Designing a minibinder against archaeal ribonuclease M5

Target sequence, ribonuclease M5 or possibly one domain of it: MLVKGDNFPLTRKDVIDEIIRVNKLVIVEGQKDVSKLKKFGIFNVEQISRMPLYSFAEKIAKNHREVIILTDNDKAGSKLYSKLKKEFLRLGVTTDGSFRKHLAKLGISHVEGL

Starting binder, 63 residues: QSSSSSELEERLARFLREQEREMREAYAKVYRENSDESLERFLRMYDESAARYRRMKAQIAAQ

Co-folded model of the target and the binder:
């Protein structure tokens, strides 16, 4: 979980450290996002490289039961997040959007902006 | 039976190639145009594609 206790703010470093600790697959929109996360030591990363999303989700579900989704926190990215979450739900994959939400609270709406 | 299964799998493969191309272009337009219309078009295309995909997969599974 991303909470250091009630009402304590989380820093960018705290979010990154927790992503590393839980070691779930991180799904991002593009290659620049992959490169950025690797610079922070997050290597278990997959970009949404192929449309349609239903095929991508099936590919992921073959080897992963839990994922972190870090799509952009703008209008298009939020819709993409919703579609992908529904696909994973159909496939029995647990999705975690909490990191995306906490990054947005820190003013970070794109992974590339880390 | 084997002919029918092979035909369905070939149709699925063609469908996926077409959908990948069309959705890639539609998603690129969302980025380029940054408009509600382009986003809504992409979302409609996705929903229709997903429904067809699920039907084709069900047909293959019934073989």
């Amino acid at each position: 979980m991303l909470v250091k206790g009630d009402n304590f703010p989380l820093t960018r470093k705290d979010v990154i450290d927790e992503i590393i600790r839980v070691n779930k697959l991180v799904i991002v929109e593009g290659q620049k996002d992959v490169s950025k996360l690797k610079k922070f030591g997050i290597f278990n990363v997959e970009q949404i490289s192929r449309m349609p999303l239903y095929s991508f989700a099936e590919k992921i579900a073959k080897n992963h039961r839990e994922v972190i989704i870090l799509t952009d926190n703008d209008k298009a990215g939020s819709k993409l997040y919703s579609k992908l979450k529904k696909e994973f739900l159909r496939l029995g994959v647990t999705t975690d959007g909490s990191f995306r939400k906490h990054l947005a609270k820190l003013g970070i709406s794109h992974v590339e902006g880390l | 039976q084997s002919s029918s299964s092979s035909e369905l799998e070939e149709r699925l493969a063609r469908f996926l190639r077409e959908q990948e191309r069309e959705m890639r272009e539609a998603y690129a337009k969302v980025y380029r145009e940054n408009s509600d219309e382009s986003l809504e078009r992409f979302l409609r295309m996705y929903d229709e594609s997903a429904a067809r995909y699920r039907r084709m997969k069900a047909q293959i599974a019934a073989q």

Two binder helices meet the target. The first lies against target Arg50, Met51, Pro52 and Leu80. The second covers target Leu53, Tyr54 and Glu58, along with a lysine-rich helix bearing Lys75, Lys79 and Lys83. All structures and binding effects here, however plausible, are computed rather than measured. Each candidate is made from, and compared with, the best design so far, called the parent sequence. Edits always refer to the binder.

What happens on changing Leu16 to Gln and Phe42 to Leu?

Result: The candidate ranks lower. Leu16 grazes target Tyr54 and Ser55, whereas Gln reaches only Ser55, and Leu42 loses Phe's light touch on target Met51. Even marginal hydrophobic contacts may matter.

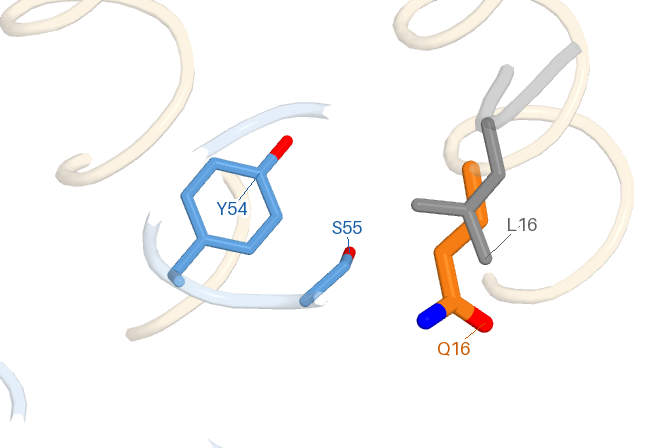
Leu16 to Gln, with the old side chain gray, the new one orange, and target Tyr54 and Ser55 blue. Here and below, any dashes link polar atoms that lie close in one sampled model; a bond that most other predictions lack is treated as absent in the text.

How do Glu20 to Tyr, Tyr46 to Lys and Tyr53 to Lys fare?

Result: They underperform badly in silico. No reliable pose emerges, so the new contacts are unknown. The edits remove Glu20's salt bridge to target Arg50 and both rings lying against target Tyr54.

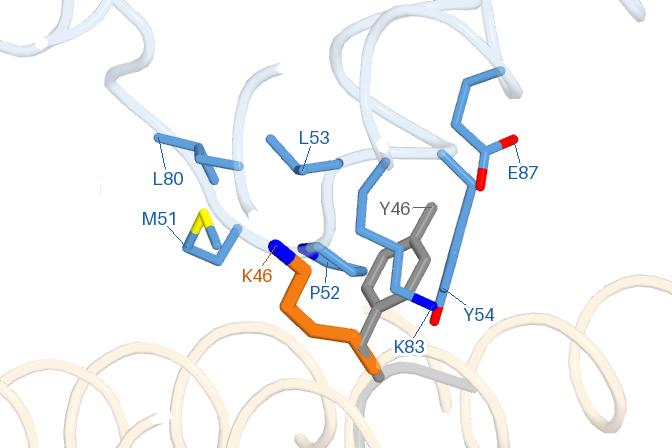
Tyr46 to Lys, overlaid on the parent's pose, near target Leu53, Tyr54, Lys83 and Glu87.

What does Tyr27 to Phe do alone?

Result: The rank is essentially unchanged, and the parent sequence stays. Either ring rests on target Leu80, suggesting that the hydroxyl is dispensable here. Binder Tyr31 gains a hydrogen bond to target Glu29.

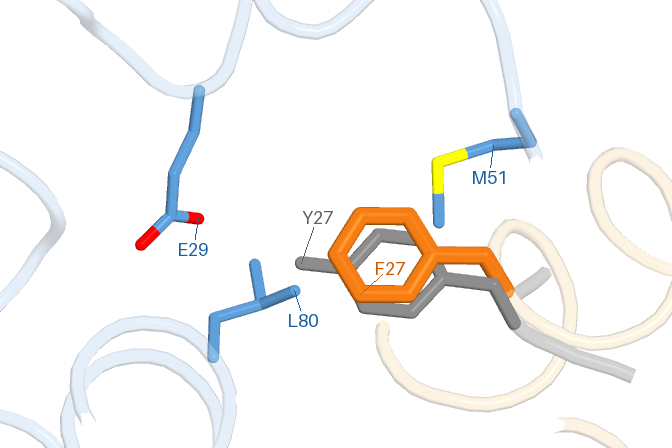
Tyr27 to Phe beside target Glu29, Met51 and Leu80.

What follows from Leu39 to Tyr?

Result: This is expected to be a weaker binder. Tyr keeps target Lys75 and Ala76, adds Lys79 and hydrogen-bonds to the Ala76 backbone. However, binder Leu43 loses target Lys79 and binder Met23 loses target Pro52, so the larger ring may unsettle other packing.

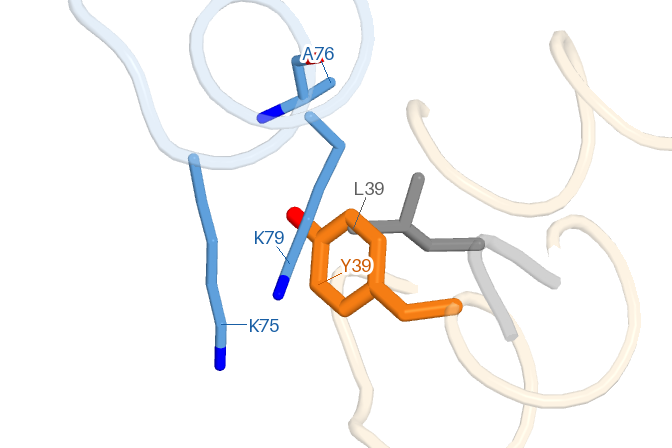
Leu39 to Tyr beside target Lys75, Ala76 and Lys79.

What about Arg24 to Gly with Tyr31 to Lys?

Result: The candidate ranks higher and becomes the parent sequence. Tyr31 has no stable partner, but Lys forms salt bridges with target Glu29 and Asp72. Position 24 makes no lasting contact either way, so charge pairing is the likelier cause, though neither edit is tested alone.

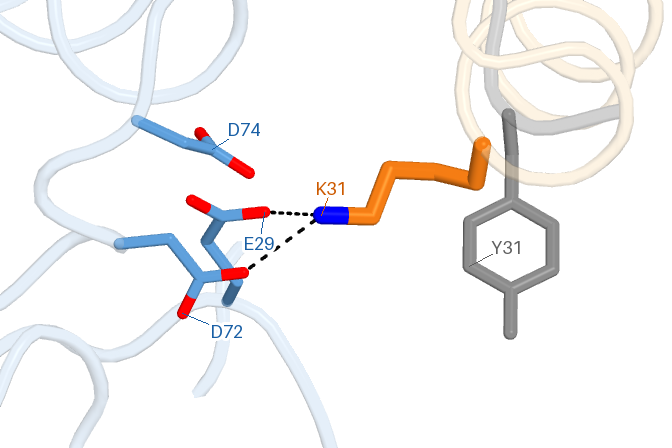
Tyr31 to Lys near target Glu29, Asp72 and Asp74.

Where do Leu16 to Tyr, Tyr27 to Asp and Lys31 to Asn lead?

Result: The design ranks far lower. It cannot be placed with confidence. The replaced side chains supply packing against target Tyr54 and Leu80, plus the new salt bridges, and Asp27 might also repel target Glu29.

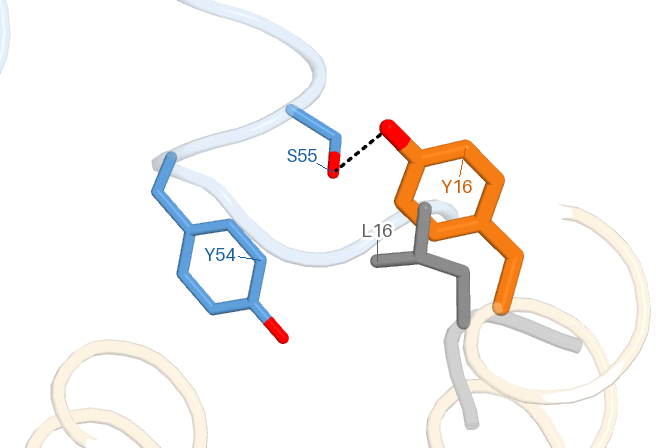
Leu16 to Tyr near target Tyr54 and Ser55.

How do Phe15 to Tyr, Met23 to Phe and Ala50 to Ile compare?

Result: They underperform in silico. Position 15 still grazes target Tyr54, Ile50 keeps Ala's contact with it, and Phe23 sits more fully on target Pro52. Yet binder Tyr46 loses its hydrogen bonds to target Glu87 and the Tyr54 backbone, perhaps crowded by Ile one helical turn away.

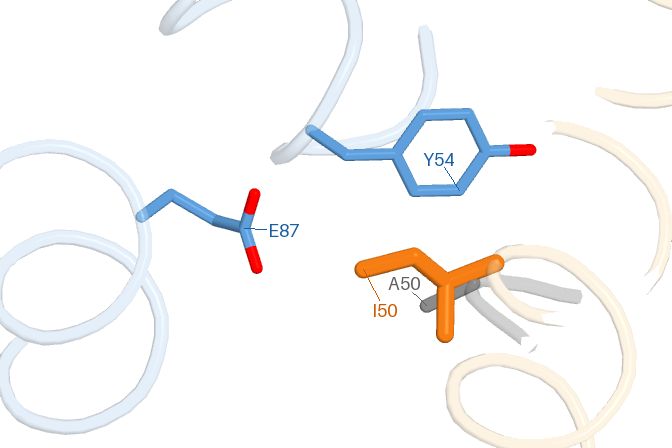
Ala50 to Ile beside target Tyr54 and Glu87.

What is the effect of Leu43 to Tyr?

Result: A much weaker binder is expected. Tyr retains contact with target Lys79 and Lys83 and hydrogen-bonds to the Lys79 backbone, while binder Leu39 loses target Ala76. The ring may be too bulky for the helices to sit closely.

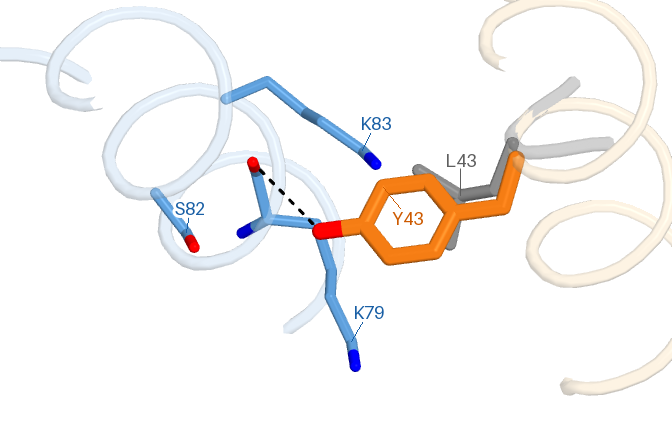
Leu43 to Tyr beside target Lys79, Ser82 and Lys83.

What comes of Leu16 to Phe, Leu39 to Ile and Tyr53 to Ile?

Result: The candidate ranks far lower. The pose shifts, taking position 16 from target Tyr54 to Met51, and position 53 from target Tyr54 and Glu58 to Pro52. Ile39 keeps Leu's partners, so the lost hold around Tyr54 seems the likelier problem.

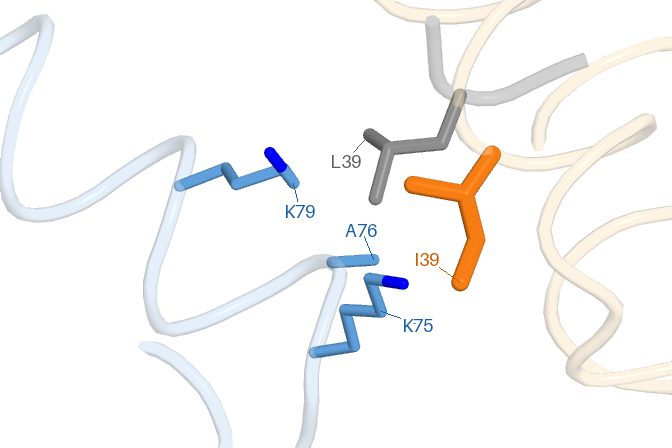
Leu39 to Ile beside target Lys75, Ala76 and Lys79.

What if the edits are Phe15 to Leu, Leu43 to Met and Tyr53 to Phe?

Result: They underperform heavily in silico. Met43 keeps Leu's partners, and Leu15 loses a faint contact with target Tyr54. Lacking a hydroxyl, Phe53 cannot hydrogen-bond to target Glu58, and binder Tyr46 and Ser49 lose their bonds to target Tyr54. This polar network probably matters.

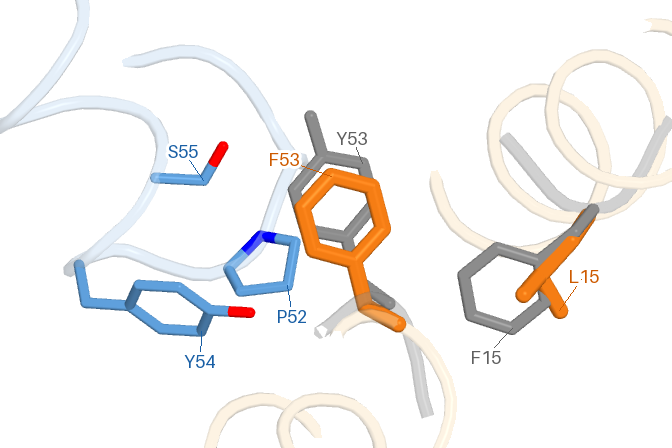
Tyr53 to Phe and Phe15 to Leu near target Pro52, Tyr54 and Ser55, with the parent overlaid on the new pose.

How does Leu16 to Pro fare with Tyr53 to Met?

Result: The pair ranks lower. Met53 keeps target Tyr54 but gives up Glu58, while position 16 moves from target Tyr54 to Met51 and Ser55. Binder Tyr46 and Ser49 lose hydrogen bonds, and proline may also distort the first helix.

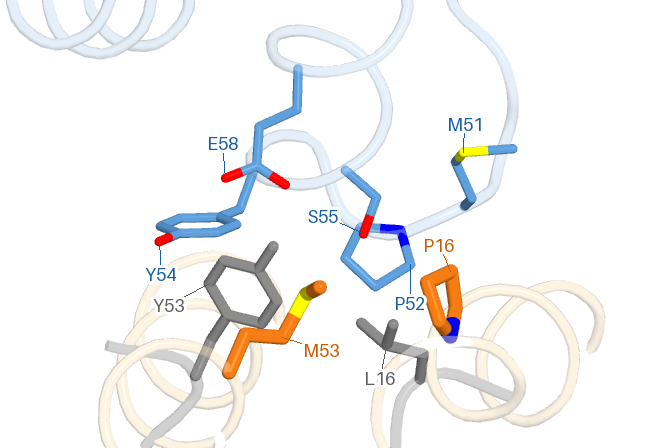
Tyr53 to Met and Leu16 to Pro near target Met51, Tyr54, Ser55 and Glu58.

What does Tyr46 to Asn do?

Result: It outperforms the parent sequence in silico and is carried forward. Tyr touches target Leu53, Tyr54 and Lys83 and hydrogen-bonds to Glu87 and the Tyr54 backbone. Asn instead rests on target Leu53 and bonds to its backbone. Binder Phe42 gains target Met51, although binder Tyr27 and Lys31 lose their links to target Glu29. A compact amide may simply fit better, despite having fewer partners.

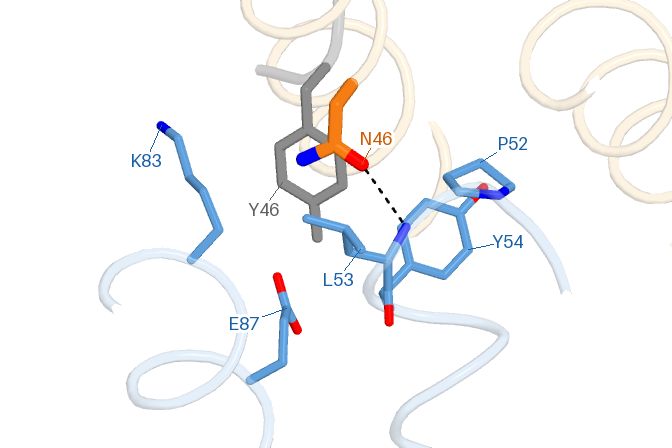
Tyr46 to Asn among target Leu53, Tyr54, Lys83 and Glu87.

What happens with Gln19 to Glu?

Result: This is expected to be a far weaker binder. Gln lies against target Pro52, which Glu only skims, and binder Met23, Tyr27 and Phe42 all lose target Met51. A charge is probably unwelcome beside this nonpolar patch, even though binder Glu40 gains a salt bridge to target Lys79.

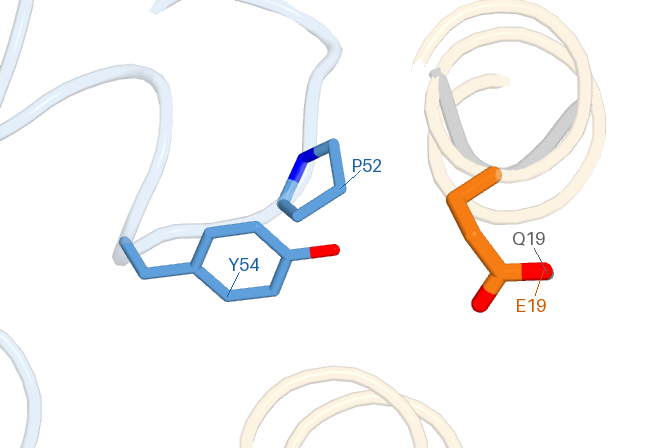
Gln19 to Glu near target Pro52 and Tyr54.

How about Tyr27 to Phe with Arg41 to His?

Result: The candidate ranks lower. The ring moves from target Met51 and Leu80 to Ile48 and Arg50, while position 41 has no steady partner before or after. Other contacts come and go, leaving no clear explanation.

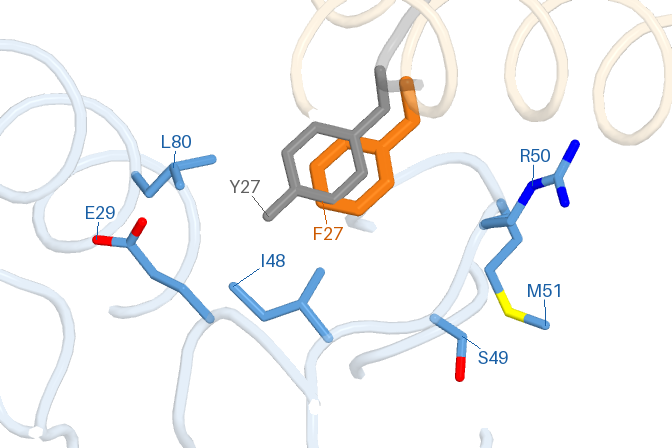
Tyr27 to Phe among target Ile48, Arg50, Met51 and Leu80.

What follows from Tyr27 to Phe, Ser49 to Ala and Arg54 to Glu?

Result: The design underperforms by a wide margin in silico. Phe27 keeps target Leu80 but not Met51, and Ala49 loses Ser's hydrogen bond and packing with target Tyr54. Glu54 escapes the like charge of target Arg90, but trades a salt bridge with Glu87 for likely repulsion from Glu58. Either polar loss could contribute.

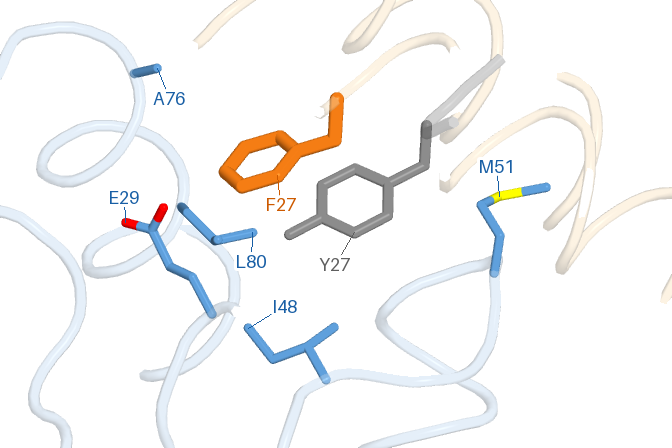
Tyr27 to Phe near target Ile48, Met51, Ala76 and Leu80.

What comes of Glu9 to Lys, Met23 to Ile and Tyr27 to Phe?

Result: The candidate is expected to be a stronger binder and becomes the parent sequence. Phe27 leaves target Met51 for Ile48, Ser49 and Arg50, this time also keeping Leu80. Ile23 holds target Pro52 but releases Met51, binder Ala28 gains target Arg50, and position 9 has no lasting contact. Ile may help the ring settle, but no edit can be credited alone.

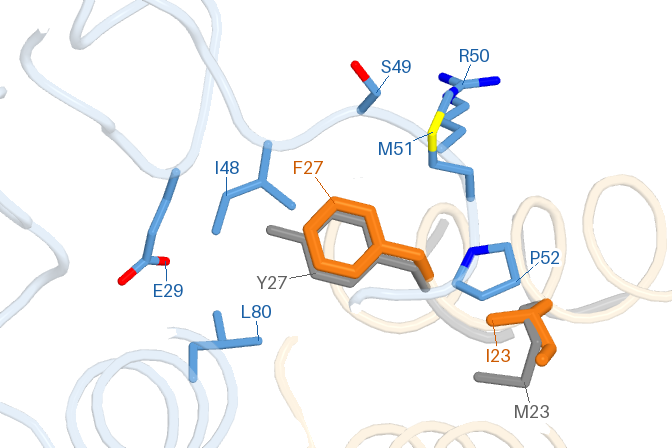
Tyr27 to Phe and Met23 to Ile near target Ile48, Ser49, Arg50, Pro52 and Leu80.

How do Glu22 to Leu and Asn46 to Val fare?

Result: They rank far lower. Val cannot replace Asn's hydrogen bond to the target Leu53 backbone and hardly reaches that residue, while binder Phe27 and Ala28 lose target Arg50. Position 22 has no stable partner either way, making Val the likelier cause.

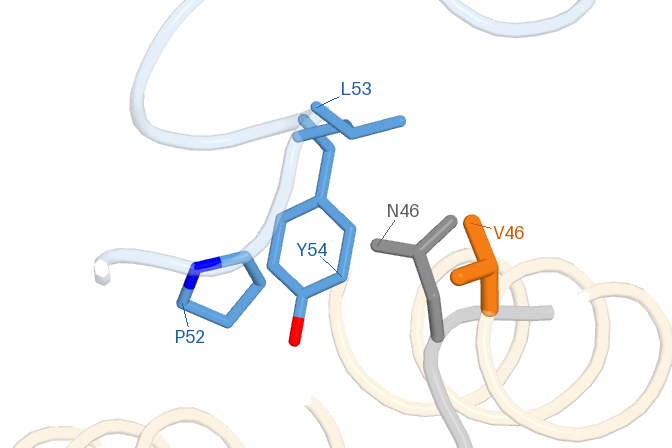
Asn46 to Val beside target Pro52, Leu53 and Tyr54.

The best design ranks far higher than the start. It carries Glu9 to Lys, Met23 to Ile, Arg24 to Gly, Tyr27 to Phe, Tyr31 to Lys and Tyr46 to Asn.

Final sequence: QSSSSSELKERLARFLREQEREIGEAFAKVKRENSDESLERFLRMNDESAARYRRMKAQIAAQ

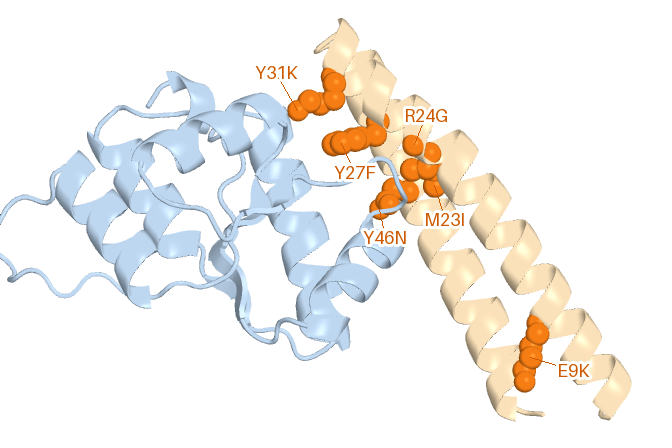
The final complex, with the target pale blue, the binder pale orange and the changed side chains as orange spheres.

On the binder's first helix, the predictions favor nonpolar packing: Leu16 on target Tyr54, Ile23 on target Pro52, and Phe27 between target Leu80 and the Ile48 to Arg50 loop. They also favor neutral Gln19, and Lys31 near target Glu29, whose backbone it hydrogen-bonds in the final model.

On the second helix, they favor leucines at 39 and 43 and a small polar Asn46 that bonds to the target Leu53 backbone. Binder Ser49, Ala50 and Tyr53 surround target Tyr54, with the Ser hydroxyl bonding to it and the Tyr hydroxyl to target Glu58. Binder Asp36, Glu40 and Asp47, never edited, pair with target Lys75, Lys79 and Lys83. The predictions argue against Tyr at 39 or 43 and Glu at 19 and, less certainly because those edits come in groups, against removing the hydrogen-bonding groups at 46, 49 and 53.